A Minibinder Against a HIT Family Protein from Castellaniella

The target is a HIT family protein from Castellaniella, and the binder is a small designed protein. Every structure and every outcome here is computed, inferred from how favorable a model finds the interface; nothing has been measured in a laboratory.

Target sequence: MTTASSRPTTAGQPDCPLCDKQLENTLWESPQLRIIHVPDTPFIGYVRLVWRAHVAEMSDLSAPEQQTLMHLVFQVEALQRQLLHPDKINVASLGNQVAHVHWHVIPRWRTDPCFPDAIWAPSKQTPEHQAAWQSHTDALQPRVHALHEAIRQIPH

Starting design: MEEIVRRIEEAGGKPVSLEPDPATLEAKGYSLHVVQLDNGIVFAFAQKDGKMRKVTLEELLELIQ

This is the structural model for those sequences.
């Protein structure tokens, strides 16, 4: 197990929103990474896993570091499936806006605002569908709470 | 899970949903949620007036008595 800077990174980014800050909405934390929830979004259950060191690409991590991170990504996905029963889970790294390794893990429903498009696409909902989606997400809040508690309890 | 739900029902809880994870029951203005994870870990929380709070089974039974 290595420190956050096990090899040279391509950039120090002092204004990076994911670097070395206490992130609001942290559910789980280790020396290597944080798991956070994303508030104030119609995409309920949305979780990010954020590598703590400023590292631009997954291939800049050692193989054990990659395995540690992806294992937790898959654990989060499994909990989301168990507790929320979504139609799909989106698992994405991306990073065009913030070049700091993180993974999006996003429960999706056929009725969510953007399905089948990515969550960053324009919403496709009519007012009627928007109201139905809000009712659905309100009903699922106990399960979202359960998801957050389950993540907090992941063994270190 | 079934024993935990049975104890809540015996204390006056009324089931709303007993599908796996979470089971939901209602009593005395609380919505009670019991979660069993695939690895066997069980936890519970109580909801009232839009607020959720993690509770032990003992705390949950006290809340509805």
């Amino acid at each position: 197990m290595t420190t956050a800077s096990s090899r040279p990174t391509t950039a120090g980014q002092p204004d990076c929103p994911l670097c070395d800050k206490q992130l609001e909405n942290t559910l789980w934390e280790s020396p290597q990474l944080r798991i956070i929830h994303v508030p104030d979004t119609p995409f309920i259950g949305y979780v990010r896993l954020v590598w703590r060191a400023h590292v631009a690409e997954m291939s800049d991590l050692s193989a054990p570091e990659q395995q540690t991170l992806m294992h937790l990504v898959f654990q989060v996905e499994a909990l989301q499936r168990q507790l929320l029963h979504p139609d799909k889970i989106n698992v994405a790294s991306l990073g065009n806006q913030v070049a700091h390794v993180h993974w999006h893990v996003i429960p999706r429903w056929r009725t969510d605002p953007c399905f089948p498009d990515a969550i960053w696409a324009p919403s496709k909902q009519t007012p009627e569908h928007q109201a139905a989606w809000q009712s659905h997400t309100d009903a699922l809040q106990p399960r979202v709470h359960a998801l957050h508690e389950a993540i907090r309890q992941i063994p270190h | 899970m079934e024993e935990i739900v049975r104890r809540i029902e015996e204390a006056g809880g009324k089931p709303v949903s007993l599908e796996p994870d979470p089971a939901t029951l209602e009593a005395k203005g609380y919505s009670l949620h019991v979660v069993q994870l695939d690895n066997g870990i069980v936890f519970a929380f109580a909801q009232k007036d839009g607020k959720m709070r993690k509770v032990t089974l003992e705390e949950l039974l006290e809340l509805i008595q």

The starting design sets its strands and a nearby loop against helical parts of the target. Binder Phe43 and Phe45 form a greasy center over the target's Ala146, with Phe43 also meeting Glu149 and Ala150, and Phe45 meeting Pro142 and His145. Met52 and His33 lie against Pro142, Met52 touching His145 as well, and Leu37 rests on Ala150. At the other edge, Asp21 hydrogen-bonds to Gln82 and, through its backbone, to Arg143, which Pro22 also touches. The backbone of Gln36 adds a hydrogen bond to Gln82.

Each mutant below is compared with the incumbent, the best design so far. A mutant predicted to be better takes over that role; any other is set aside.

1. Q: K54R, on strand 5 of the binder, exchanges one positively charged side chain for another. Does the modelled interface gain or lose?
A: The modelled interface deteriorates, and the incumbent stays. Lys54 has only light contact with the target's Glu149 and Gln153, and with Arg54 the model no longer commits to a binding arrangement. Since the charge is unchanged, the larger Arg head group may be what fits poorly.

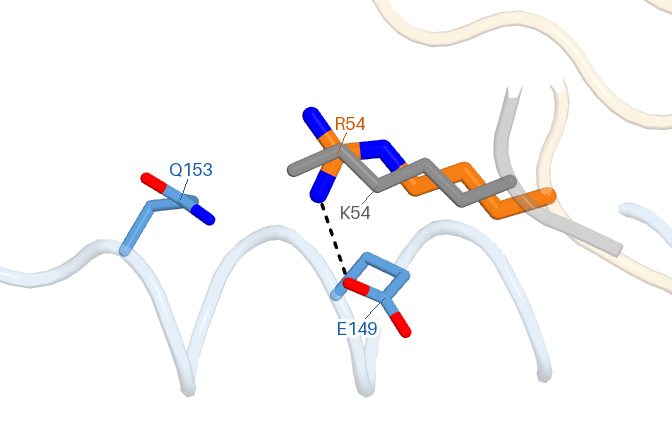
Close-up of K54R, with the old side chain in gray, the new one in orange and the target's Glu149 and Gln153 in blue. These views use one predicted model apiece and draw its polar contacts as dashes; only those that persist from model to model count as bonds in the text.

2. Q: I4V trims a greasy side chain slightly on helix 1. What is the effect?
A: The mutant is predicted to bind about as well as the incumbent, which is kept. Neither Ile4 nor Val4 has a lasting contact with the target. The two are also close in size and polarity, so a neutral result is unsurprising.

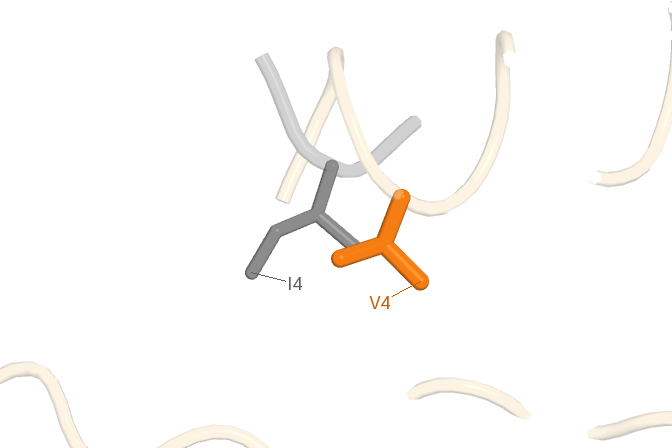
Close-up of I4V, where no target residue is close enough to be drawn.

3. Q: M52L swaps one greasy side chain for another on strand 5. How does the mutant compare?
A: It is expected to be a weaker binder, so Met52 remains. Met52 lies against the target's Pro142 and His145, whereas the model cannot place the Leu52 version with any certainty. Met is longer and more flexible than Leu, which may let it cover this patch better.

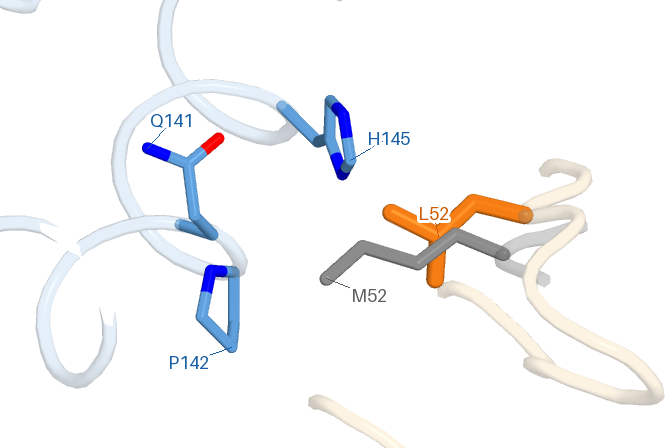
Close-up of M52L beside the target's Gln141, Pro142 and His145.

4. Q: D21F, in a loop, and P22Y, at the start of strand 2, are made together. What do two large aromatics do here?
A: The mutant is predicted to bind worse, and the incumbent is unchanged. Asp21 had hydrogen bonds to the target's Gln82 and Arg143, and Pro22 touched Arg143; the new pair yields no arrangement the model trusts. Losing a negative charge beside a positive Arg is a likely cost, but the two substitutions cannot be judged separately.

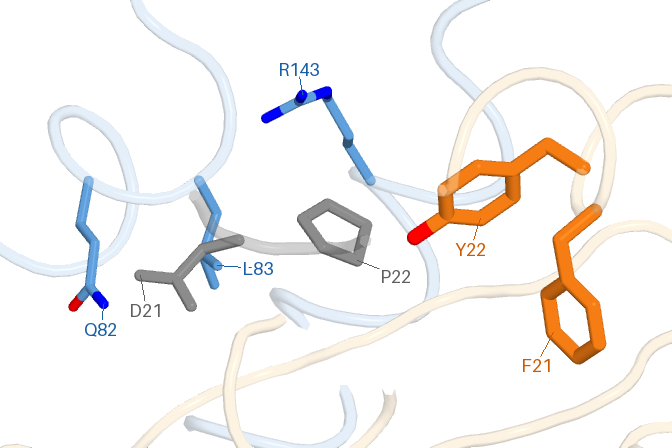
Close-up of D21F and P22Y, laid onto the earlier design's pose, with the target's Gln82, Leu83 and Arg143.

5. Q: L37F puts an aromatic ring on strand 3 in place of a smaller greasy side chain. Is it welcome?
A: The modelled interface deteriorates, and Leu37 is retained. Leu37 rests on the target's Ala150, but the pose with Phe37 is left uncertain. The extra bulk of the ring may be hard to accommodate.

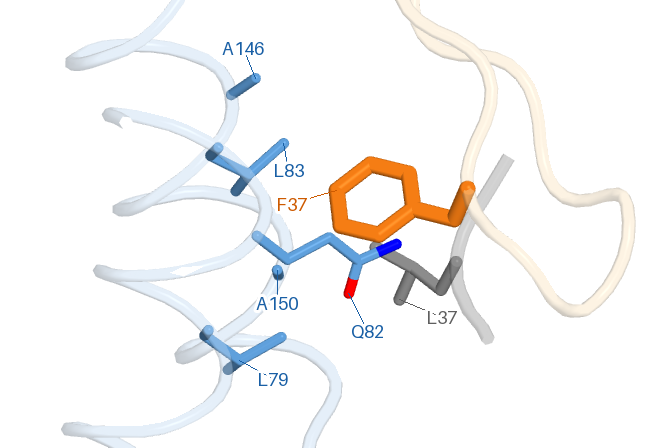
Close-up of L37F near the target's Leu79, Gln82, Leu83, Ala146 and Ala150.

6. Q: H33Y, also on strand 3, replaces one aromatic side chain with a bigger one. What follows?
A: This mutant is expected to be a weaker binder than the incumbent, which stays in place. His33 sits against the target's Pro142; Tyr33 leaves the model unsure how the partners meet. Tyr is still aromatic, so an aromatic ring alone does not seem to be enough here.

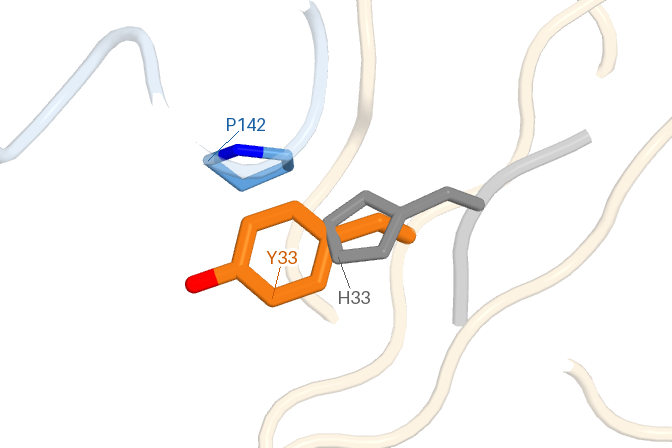
Close-up of H33Y beside the target's Pro142.

7. Q: E19D on strand 1 and P20V in the neighboring loop are tried as a pair. How does the mutant fare?
A: It is predicted to bind worse, and neither substitution is carried forward. Glu19 has no steady contact at this stage, and Pro20 only grazes the target's His85 and Arg143. The mutant's pose is not one the model stands behind, and these slight contacts do not explain the loss or say which substitution causes it.

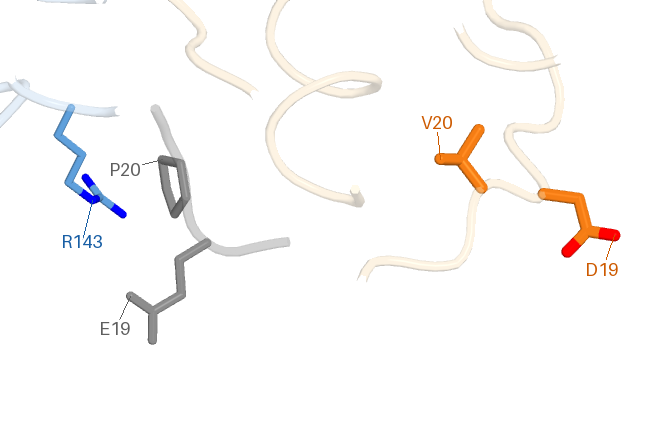
Close-up of P20V and E19D, laid onto the earlier design's pose, with the target's Arg143.

8. Q: D38K reverses a charge in the loop after strand 3. What does the model make of it?
A: The modelled interface becomes worse, so Asp38 is kept. Asp38 makes only a glancing contact with the target's Gln82, and no trustworthy placement emerges for Lys38. Gln82 is uncharged, so that contact offers no clear reason for the drop.

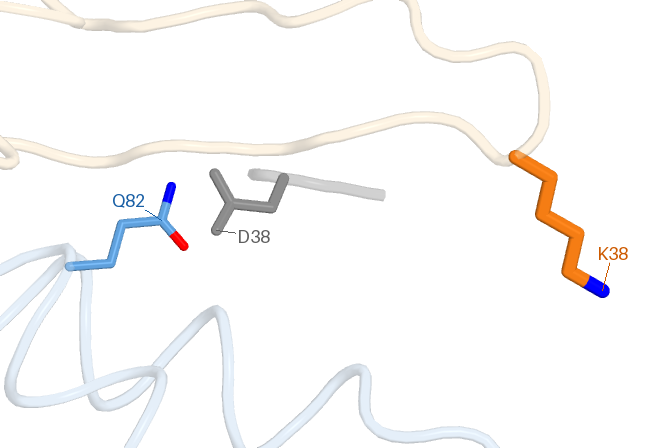
Close-up of D38K, laid onto the earlier design's pose, with the target's Gln82.

9. Q: H33Q returns to strand 3, this time with a polar side chain that has no ring. Does it suit the site?
A: The mutant is expected to be a weaker binder, and His33 stays. His33's contact with the target's Pro142 gives way to a pose too uncertain to read. Gln lacks the flat ring that His can lay against a proline, which may contribute.

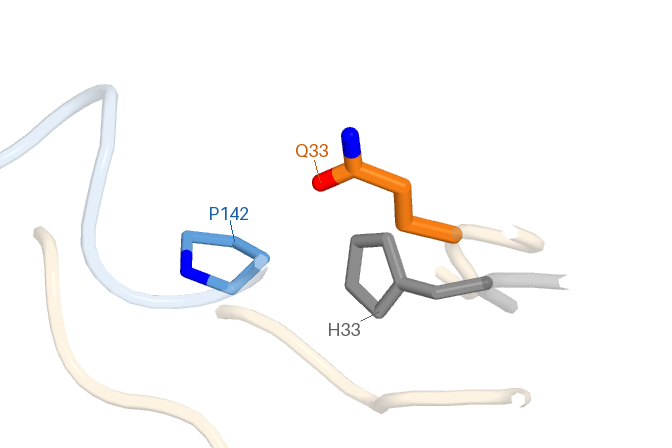
Close-up of H33Q beside the target's Pro142.

10. Q: P22M on strand 2 and Q36K on strand 3 are made together. What happens to the modelled interface?
A: It improves by a large margin, and this mutant becomes the incumbent, carrying Met22 and Lys36. Pro22 touched only the target's Arg143, while Met22 reaches Pro142 too. Position 36 keeps its backbone hydrogen bond to Gln82. Nearby, Glu19 and Asp21 now form salt bridges with Arg143, though Asp21's backbone bond to it is gone, and Leu37 gains contact with Leu83. The longer, flexible Met plausibly helps, but the pair was never split, so the credit stays shared.

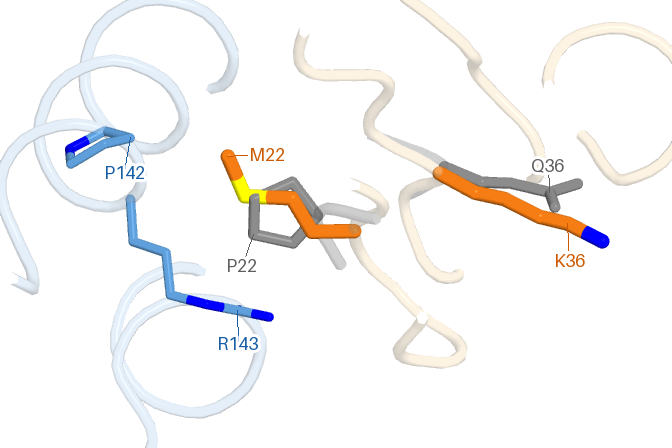
Close-up of P22M and Q36K with the target's Pro142 and Arg143.

11. Q: L37K on strand 3 is combined with Q47I on strand 4. How does this mutant compare with the new incumbent?
A: It is predicted to bind far worse, and the incumbent holds. Leu37 had rested on the target's Leu83 and Ala150; Lys37 only brushes Leu79 and Gln82. Ile47 does gain His145, and Met22 gains Ala146, but Val35 loses Ala146, Phe45 loses Pro142 and Met52 loses Gln141. Placing a charge where a greasy side chain met greasy neighbors is a plausible cost, although Q47I may share the blame.

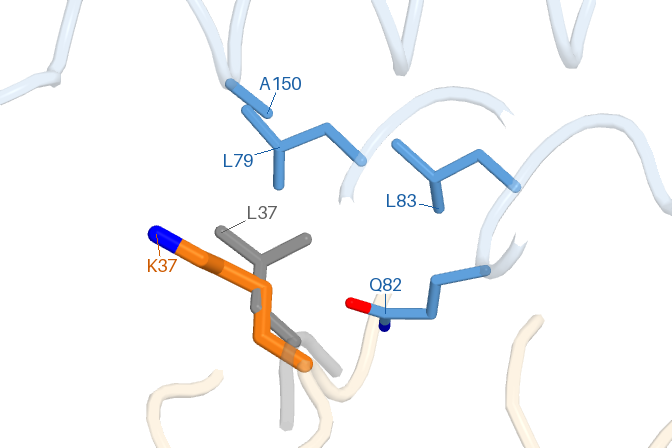
Close-up of L37K with the target's Leu79, Gln82, Leu83 and Ala150.

12. Q: E19P removes a negative charge from strand 1. Does the incumbent depend on it?
A: Apparently not much: the mutant is predicted to bind about equally well, and the incumbent is retained. Glu19's salt bridge with the target's Arg143 shrinks to a faint contact from Pro19, while Leu37 picks up Leu79. Asp21 keeps its own salt bridge with Arg143, which may soften the loss.

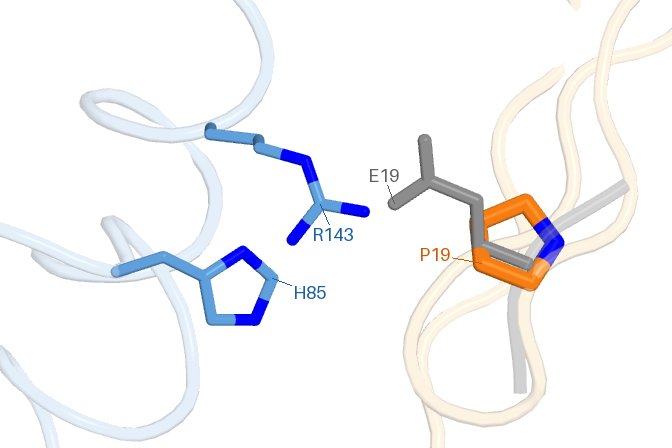
Close-up of E19P with the target's His85 and Arg143.

13. Q: F43I and F45I replace both strand 4 aromatics with smaller greasy side chains. Is greasiness enough?
A: The modelled interface deteriorates, and both Phe residues stay. Ile43 trades the target's Ala146 for Ala150 while keeping Glu149; Ile45 keeps His145 and Ala146 but loses Pro142. Asp38 still bonds to Gln82, now through its side chain instead of its backbone. The smaller, ringless side chains probably cover less of the surface, though the pair hides which position matters more.

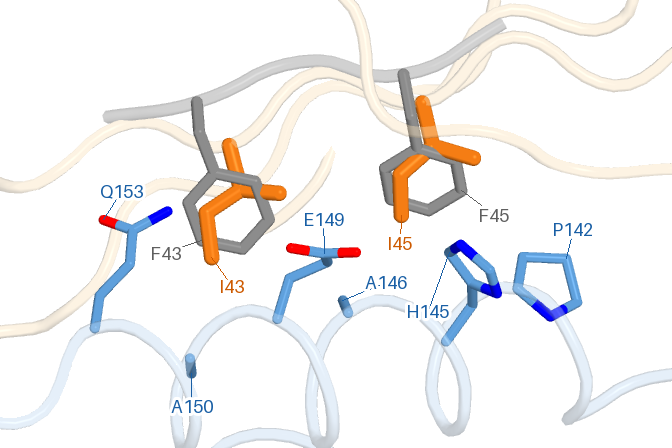
Close-up of F43I and F45I with the target's Pro142, His145, Ala146, Glu149, Ala150 and Gln153.

14. Q: P20D adds a negative charge to the loop beside strand 1. Does it change the prediction?
A: Hardly: the mutant is expected to match the incumbent, which remains. Neither Pro20 nor Asp20 has a lasting contact with the target, so there is little at the interface for this substitution to alter.

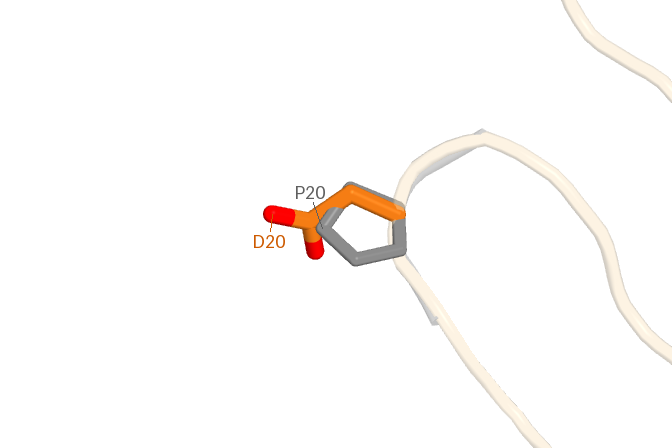
Close-up of P20D, where no target residue is close enough to be drawn.

15. Q: F43R puts a long, positively charged side chain on strand 4, in a spot that touches a target Glu. How does it do?
A: It is expected to be a much weaker binder, and Phe43 is kept. Phe43 covers the target's Ala146 and Glu149; with Arg43 the model loses its confidence in the pose. A possible attraction to Glu149 evidently does not make up for losing a greasy aromatic.

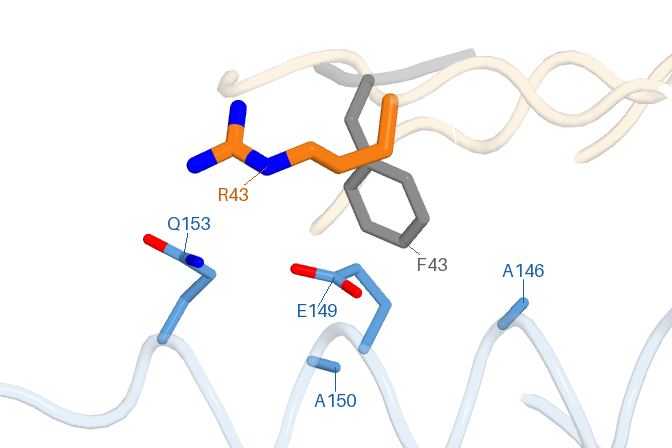
Close-up of F43R with the target's Ala146, Glu149, Ala150 and Gln153.

16. Q: L37R places a positive charge at position 37 on strand 3, this time with no partner substitution. What is the result?
A: The mutant is predicted to bind better and becomes the incumbent with Arg37. The new side chain keeps the target's Ala150 but gives up Leu83. Phe43 gains Gln153 and Phe45 gains Glu149, while Phe45 loses Pro142 and Lys36 loses its backbone bond to Gln82. Gains and losses are mixed, so the contacts do not fully explain the improvement.

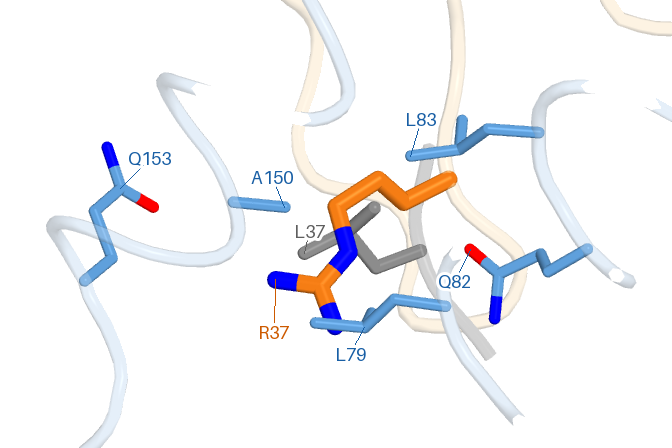
Close-up of L37R with the target's Leu79, Gln82, Leu83, Ala150 and Gln153.

17. Q: A44L enlarges a greasy side chain on strand 4, between the two Phe residues. Does it matter?
A: The modelled interface improves, and Leu44 joins the incumbent. Neither Ala44 nor Leu44 has a steady contact with the target, so the interface does not show why. The larger greasy side chain may steady the binder's own fold, but that is only a guess.

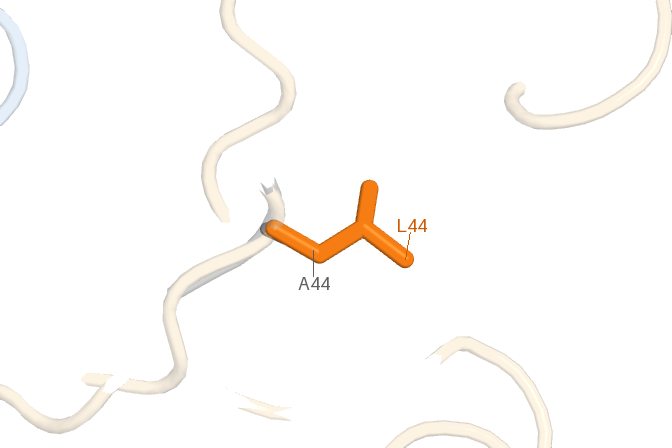
Close-up of A44L, where no target residue is close enough to be drawn.

18. Q: R37N shortens the side chain at position 37 and removes its charge. How does the mutant compare?
A: It is predicted to bind far worse, and Arg37 stays. Asn37 touches the target's Leu83 instead of Ala150. Val35 gains Arg143, but Asp21 loses a hydrogen bond to His85, Asp38 loses its backbone bond to Gln82, and Phe43 loses Gln153. Asn is probably too short and polar to do Arg's work.

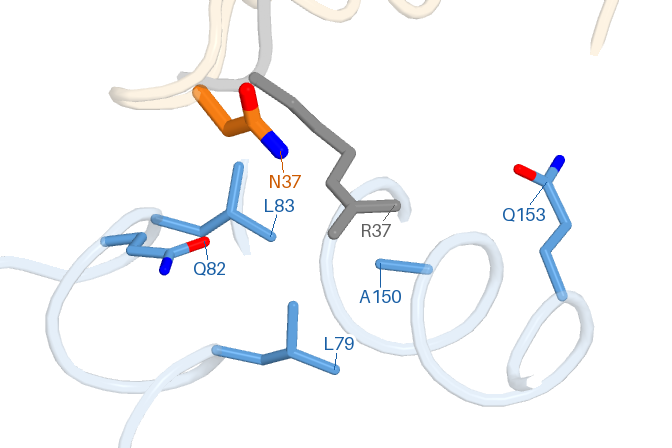
Close-up of R37N with the target's Leu79, Gln82, Leu83, Ala150 and Gln153.

19. Q: F45Y adds a single hydroxyl group to the strand 4 aromatic. Does the extra polarity help?
A: The mutant is expected to be a far weaker binder, so Phe45 remains. Tyr45 still covers the target's His145 and Ala146 and even gains a hydrogen bond to their backbone, but it loses Glu149. The polar hydroxyl may cost more in this greasy setting than its new bond returns.

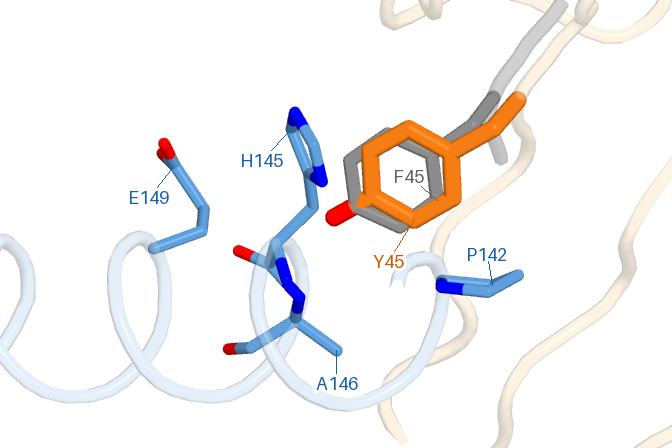
Close-up of F45Y with the target's Pro142, His145, Ala146 and Glu149.

The last incumbent is the best design overall. It carries P22M, Q36K, L37R and A44L, and it is predicted to bind far better than the starting design.

Final design: MEEIVRRIEEAGGKPVSLEPDMATLEAKGYSLHVVKRDNGIVFLFAQKDGKMRKVTLEELLELIQ

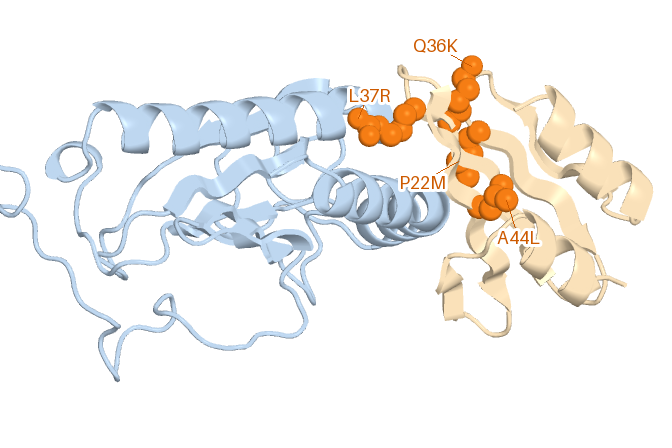
The whole final complex, with the target in pale blue, the binder in pale orange and the side chains that differ from the start as orange spheres.

What does this target want from a binder? The predictions favor a greasy aromatic center on strand 4. Phe43 and Phe45 cover the target's helical surface around His145, Ala146 and Glu149. Arg at 43 and Tyr at 45 are each strongly disfavored, and the paired change to Ile is also worse. Around this center, His33 is favored over Tyr or Gln against Pro142, and Met52 over Leu against Pro142 and His145.

The target's Arg143 invites negative charge, and Asp21 supplies it. Glu19 can do so too, but losing its salt bridge costs little. Replacing Asp21 was tried only alongside P22Y, so its own weight is uncertain. Met22 beside Arg143 and Pro142 looks favorable, although it arrived with Lys36. Near the target's Glu149, Lys54 is favored over Arg and ends up in a salt bridge with it.

Position 37 is the most particular. Arg is favored over Leu and far over Asn, and Phe is worse than Leu. Lys did badly, though only alongside Q47I, so positive charge alone may not be what counts. Asp38 is favored over Lys near Gln82. Away from direct contact, positions 4 and 20 tolerate the single changes tried, while Leu44 helps for reasons the interface does not show. Overall, the predictions advise against polar or charged replacements in the Phe center, and against assuming that a similar side chain will serve equally well.